Designing a minibinder against isochorismate pyruvate lyase

A lone cysteine sits on a helix of isochorismate pyruvate lyase from Actinomycetes, with small nonpolar side chains and charged ones nearby. This patch, a neighbouring helix and the acidic tail form the site for a 64-residue minibinder. Every structure and outcome here is a prediction, with no binding measurements behind it.

Target sequence: MKGNSVSTMNDENANIRLAEIRQRLDGIDRRIAESVGDRFEAVRQVGELKRATGIPMMQKGRVDAVVSRATQFEADYNIPAGTLTAIFSTLVAEACRLEDGIIGQDSE

Starting binder: SRERERERERERLRKNLEWLDEKIAKYKRKVDESPEGDGDRKFYIRMLNIFQFYRALVLRMLAQ

The binder meets the site with two helices. Every swap is in the binder and is made on the best design so far. Below, residues numbered up to 54 are the binder's, and those from 58 upward are the target's.

Trial 1. Problem: What do F51P and Y54F do in the binder's second helix? Solution: Predicted binding is greatly reduced, and no reliable pose emerges. Before the swaps, F51 rests on the target's A93 and C96, while Y54 lies against T90, A93 and E94 and hydrogen-bonds to E94. Proline probably disrupts the helix and phenylalanine lacks tyrosine's hydroxyl, so either could contribute.

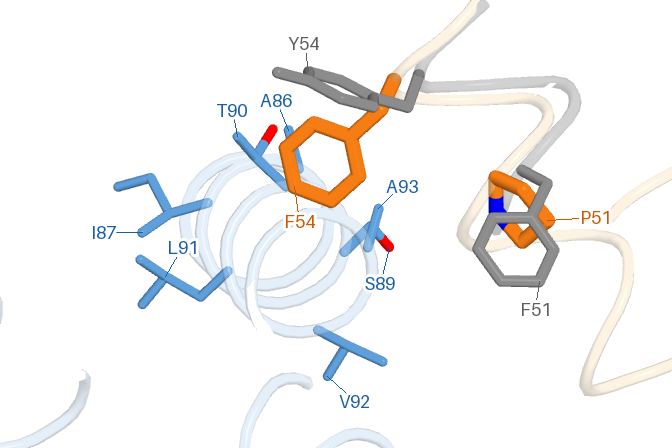
F51P and Y54F laid onto the earlier pose near T90, V92 and A93, with old side chains gray, new ones orange and target residues blue. The close-ups each come from a single predicted structure, whose polar contacts are dashed; the text counts only contacts that most of the models share.

Trial 2. Problem: How does the first helix take R12E and W19Y? Solution: Predicted binding is improved, and both swaps are carried forward. R12 only grazes the target's R97, whereas E12 forms a salt bridge with it. Y19 keeps tryptophan's packing on R97 and D100 and its hydrogen bond to D100, and trades packing on C96 for hydrogen bonds to the backbone of C96 and R97. N16 gains a bond to R97, though K23, K26 and Y27 lose contacts with E108. Better polar pairing around R97 may explain the gain.

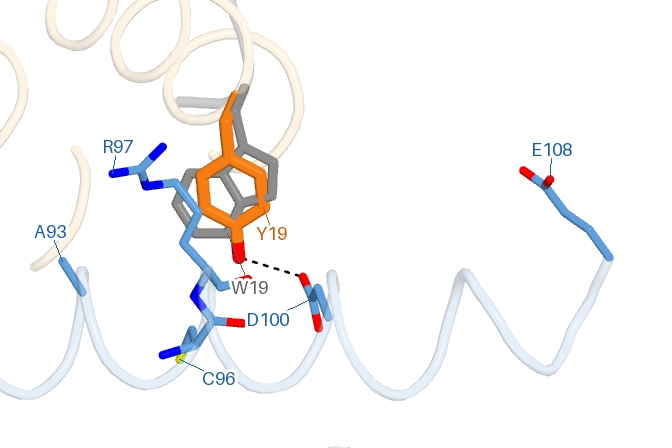
W19Y beside the target's C96, R97 and D100.

Trial 3. Problem: What follows from F43Q in the second helix? Solution: The variant is a far poorer predicted binder. F43 lies against the target's K60 and V63, while glutamine merely brushes M58, G61, V63 and D64. Valine and lysine's hydrocarbon stem likely suit a broad nonpolar ring better than an amide.

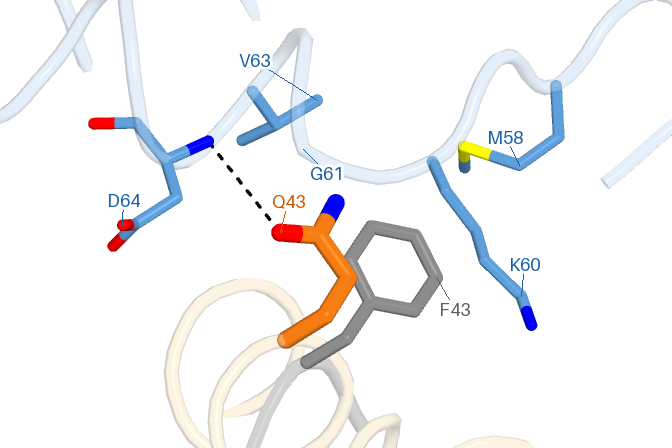
F43Q with the target's M58, K60, G61, V63 and D64.

Trial 4. Problem: What about Y44F with I50K, both in the second helix? Solution: Predicted binding is much weaker, with no dependable pose. Y44 has only a glancing contact with the target's K60, but I50 nestles against S89, V92 and A93. A charge on that largely nonpolar patch is the likelier culprit, although the swaps are not separated.

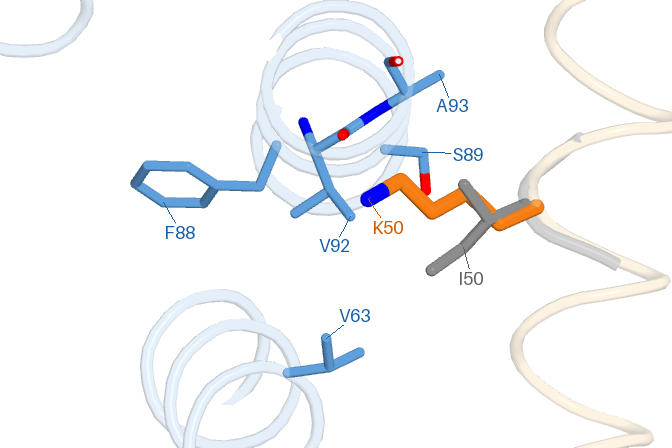
I50K laid onto the earlier pose near the target's S89, V92 and A93.

Trial 5. Problem: How do R46Y and F53M fare on the same helix? Solution: Together they are predicted to diminish binding sharply. Y46 keeps arginine's contact with the target's V67, reaches V63 and hydrogen-bonds to S89, but gives up the salt bridge to D64. M53 touches A86, where F53 covers S89 too. The new contacts apparently cannot repay these losses.

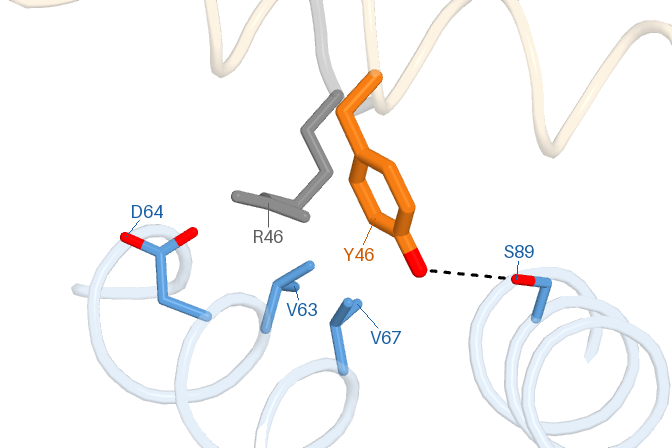
R46Y among the target's V63, D64, V67 and S89.

Trial 6. Problem: What does Y54H do, further along the second helix? Solution: This design is predicted to bind better and becomes the best design so far. Histidine keeps tyrosine's packing on the target's A93 and E94 and its hydrogen bond to E94, but leaves T90. A compact polar ring may sit more easily beside the glutamate, though the contacts alone do not explain the gain.

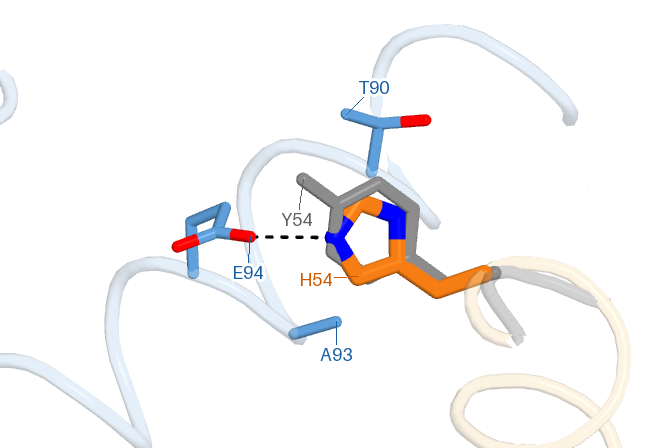
Y54H next to the target's T90, A93 and E94.

Trial 7. Problem: What happens with N16Q and H54Q, one in each helix? Solution: Predicted binding is essentially unchanged, so neither is kept. Q16 still bonds to the target's E94 and leans on R97, but loses the hydrogen bond to R97. Q54 stays on A93 and shifts its bonding and packing from E94 to T90. These positions seem to allow some polar alternatives.

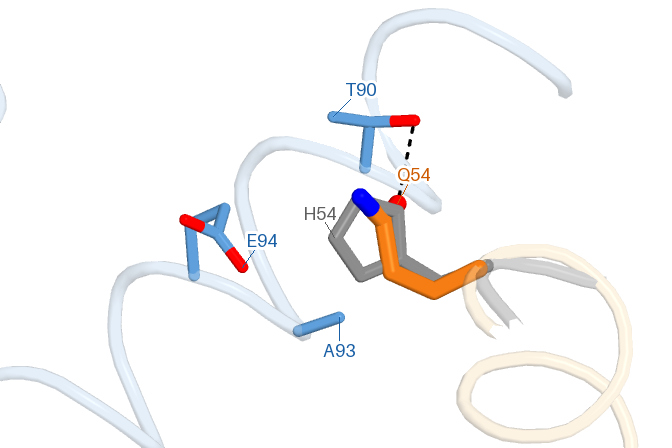
H54Q with the target's T90, A93 and E94.

Trial 8. Problem: What is the effect of F51S in the second helix? Solution: Predicted binding is weaker. Phenylalanine covers the target's A93 and C96, while serine makes no lasting contact, and Y19 loses its bond to the C96 backbone. The large ring probably both buries this nonpolar patch and helps position the other helix.

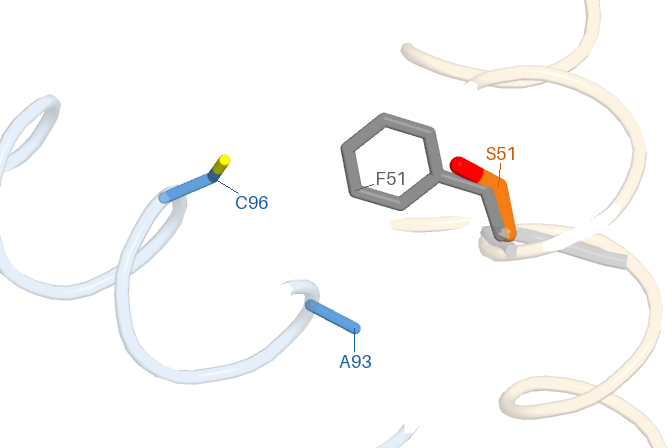
F51S opposite the target's A93 and C96.

Trial 9. Problem: How do D40A and F43I affect the start of the second helix? Solution: The pair is predicted to bind worse. Alanine cannot keep D40's salt bridge to the target's K60. I43 touches K60 and D64 but leaves V63, while Y44 settles against K60. Either the lost charge pair or the lost cover on V63 could be responsible.

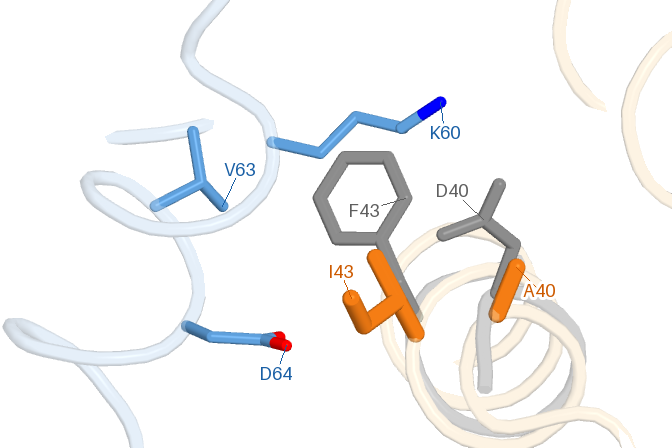
D40A and F43I near the target's K60, V63 and D64.

Trial 10. Problem: What comes of E22R and K30R in the first helix? Solution: They are predicted to boost binding, and both join the best design so far. E22 has no stable partner, whereas R22 lightly touches the target's D106. R30 turns lysine's faint contact with E108 into a salt bridge. Replacing an acid with a base plausibly suits the acidic tail, but neither swap can claim the gain alone.

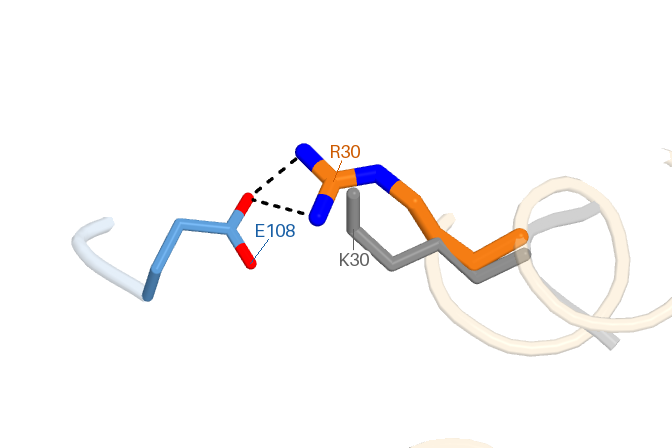
K30R beside the target's E108.

Trial 11. Problem: What do E12R and Y27F change in the first helix? Solution: Predicted binding stays about the same, and the swaps are dropped. In this design E12 no longer holds a steady target contact, and R12 finds none. F27 loses only tyrosine's slight touch on the target's S107 and E108. Both positions appear peripheral.

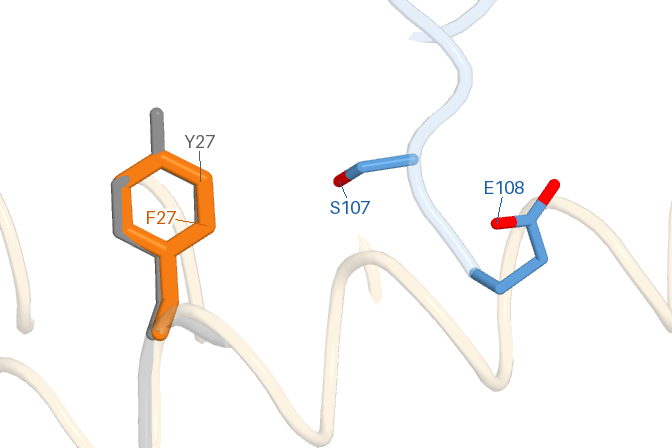
Y27F near the target's S107 and E108.

Trial 12. Problem: How does K26Q in the first helix combine with F51L in the second? Solution: Predicted binding is reduced. K26 pairs with the target's E108 and bonds to the S107 backbone, while neutral Q26 bonds to D106 instead. R30's bridge to E108 also goes. L51 scarcely reaches A93 and misses C96. Looser charge pairing and thinner packing may both matter.

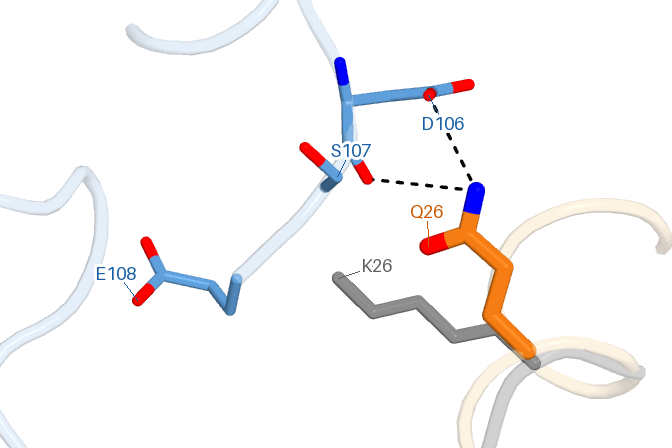
K26Q alongside the target's D106, S107 and E108.

Trial 13. Problem: What happens when K23R in the first helix accompanies F43Q? Solution: This is a poorer predicted binder. R23 keeps lysine's salt bridge to the target's D100 but not its bond to the S107 backbone, and K26 loses its bridge to E108. Q43 abandons K60 and V63 and only skims G61. Given trial 3, F43Q could account for the decline.

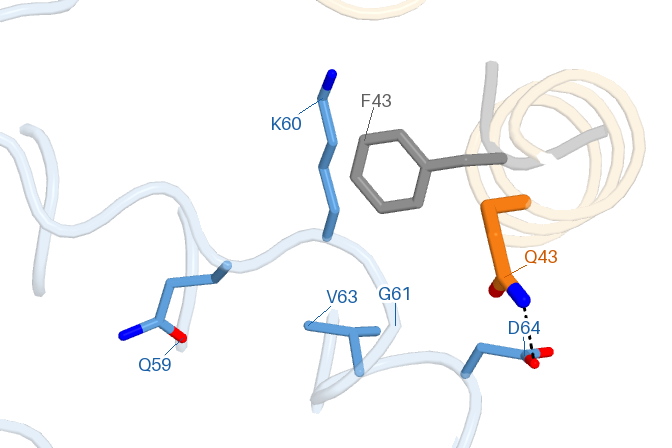
F43Q near the target's K60, G61 and V63.

Trial 14. Problem: What about E9R and R30K, at opposite ends of the first helix? Solution: Predicted binding holds roughly level, and neither is adopted. Position 9 has no regular target contact in either form. K30 gives up the salt bridge to the target's E108, so that bridge seems dispensable. This hints that E22R mattered in trial 10, without proving it.

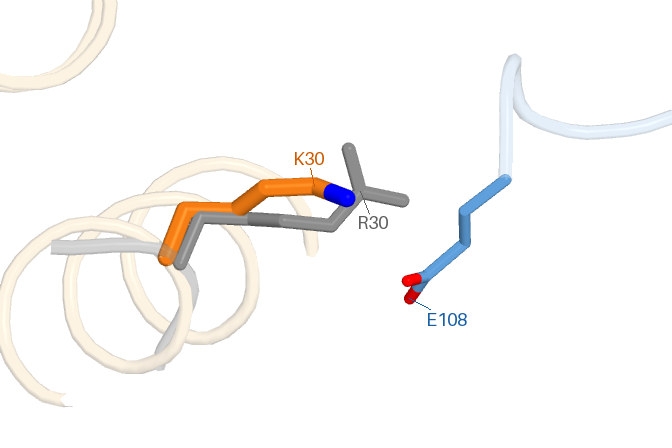
R30K with the target's E108.

Trial 15. Problem: How does the second helix respond to R46Q and F51Y? Solution: The design is predicted to bind worse. Q46 meets the target's D64 through packing and a hydrogen bond in place of a salt bridge, and leaves V67, while K42 picks up a bridge to D64. Y51 keeps A93 but not C96, and Y19's bond to the C96 backbone disappears. The added hydroxyl may fit this nonpolar spot badly, though R46Q could share the blame.

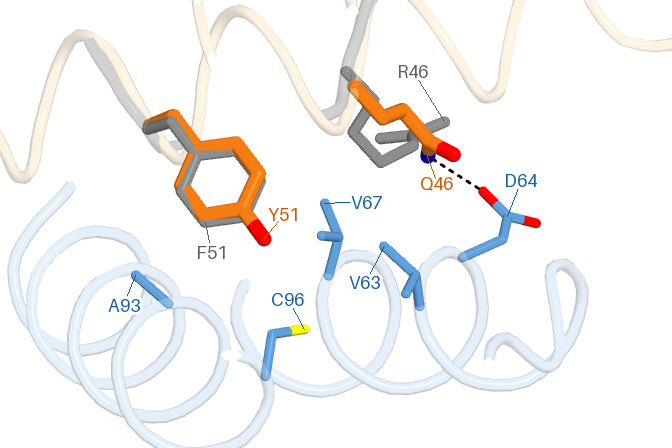
R46Q and F51Y with the target's D64, V67, A93 and C96.

Trial 16. Problem: What results from N16I and Y19I in the first helix? Solution: Predicted binding is far weaker, and the complex has no trustworthy pose. N16 hydrogen-bonds to the target's E94 and R97, and Y19 to D100 and the backbone of C96 and R97. Isoleucine side chains cannot make such bonds, which probably leaves this charged stretch poorly matched.

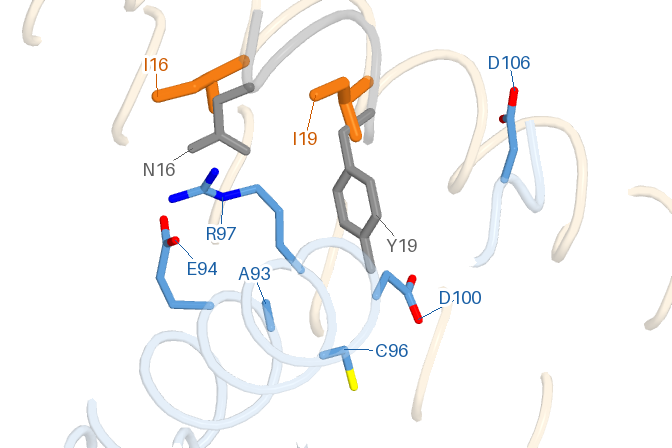
N16I and Y19I near the target's E94, C96, R97 and D100.

Trial 17. Problem: How do E12Q and N16H fare on that helix? Solution: Predicted binding is reduced. Position 12 stays without a steady partner, and H16 repeats asparagine's hydrogen bonds to the target's E94 and R97 and its packing on R97. The contacts do not explain this result.

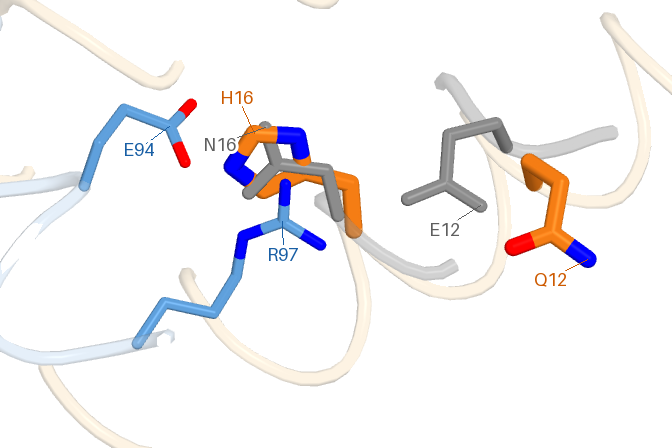
E12Q and N16H near the target's E94 and R97.

Trial 18. Problem: What do I50V and F51Y do side by side in the second helix? Solution: They are predicted to diminish binding greatly. V50 meets the same target residues as isoleucine, S89, V92 and A93, with a smaller side chain. Y51 again keeps A93 and misses C96. Y19 and K26 lose their backbone bonds to C96 and S107, while R46 gains packing on D64. The drop exceeds that in trial 15, suggesting that valine underfills its site, though I50V is never tested alone.

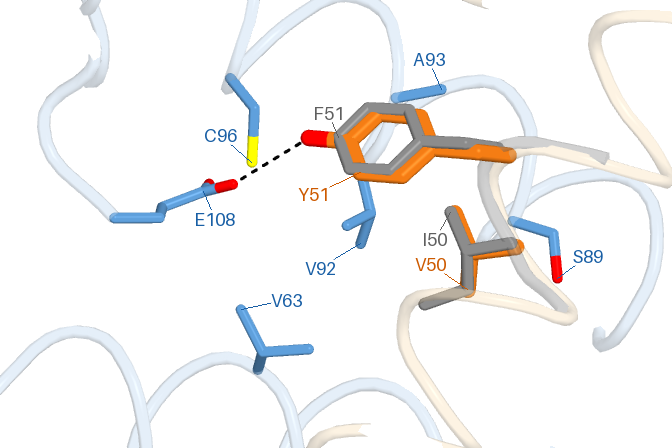
I50V and F51Y against the target's S89, V92, A93 and C96.

The best design overall is the one from trial 10, carrying R12E, W19Y, E22R, K30R and Y54H. It is a far better predicted binder than the start, and its interface is modelled with confidence.

Final binder: SREREREREREELRKNLEYLDRKIAKYKRRVDESPEGDGDRKFYIRMLNIFQFHRALVLRMLAQ

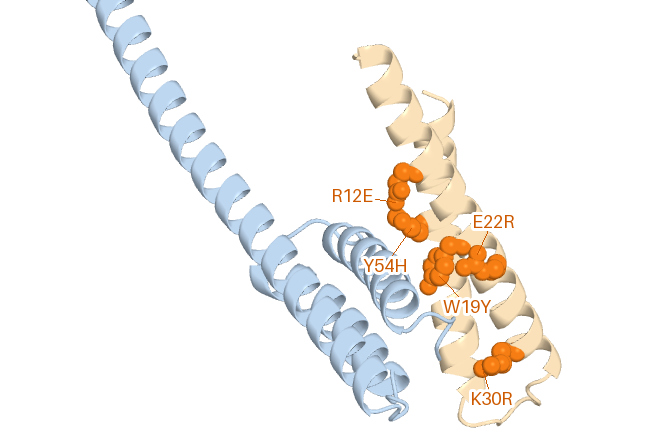
The whole final complex, with the target pale blue, the binder pale orange and the side chains that differ from the start as orange spheres.

What does this target want? The predictions favor a nonpolar core on the binder's second helix: F43 against the target's K60 and V63, I50 on S89, V92 and A93, and F51 over A93 and C96, with M47 and F53 alongside. The evidence is clearest for the two phenylalanines at 43 and 51, where single swaps reduce predicted binding.

Around that core, they favor hydrogen-bonding side chains: N16 for the target's E94 and R97, Y19 for D100 and the nearby backbone, and histidine over tyrosine at 54 for E94. Complementary charges complete the interface, with D40 facing K60, R46 facing D64, and a basic face, including R22, K23 and K26, toward D100 and the acidic tail. Positions 9, 12, 27 and 30 look more forgiving.

The predictions argue against smaller, polar or charged replacements in the core, proline within the second helix, and purely nonpolar side chains at both 16 and 19.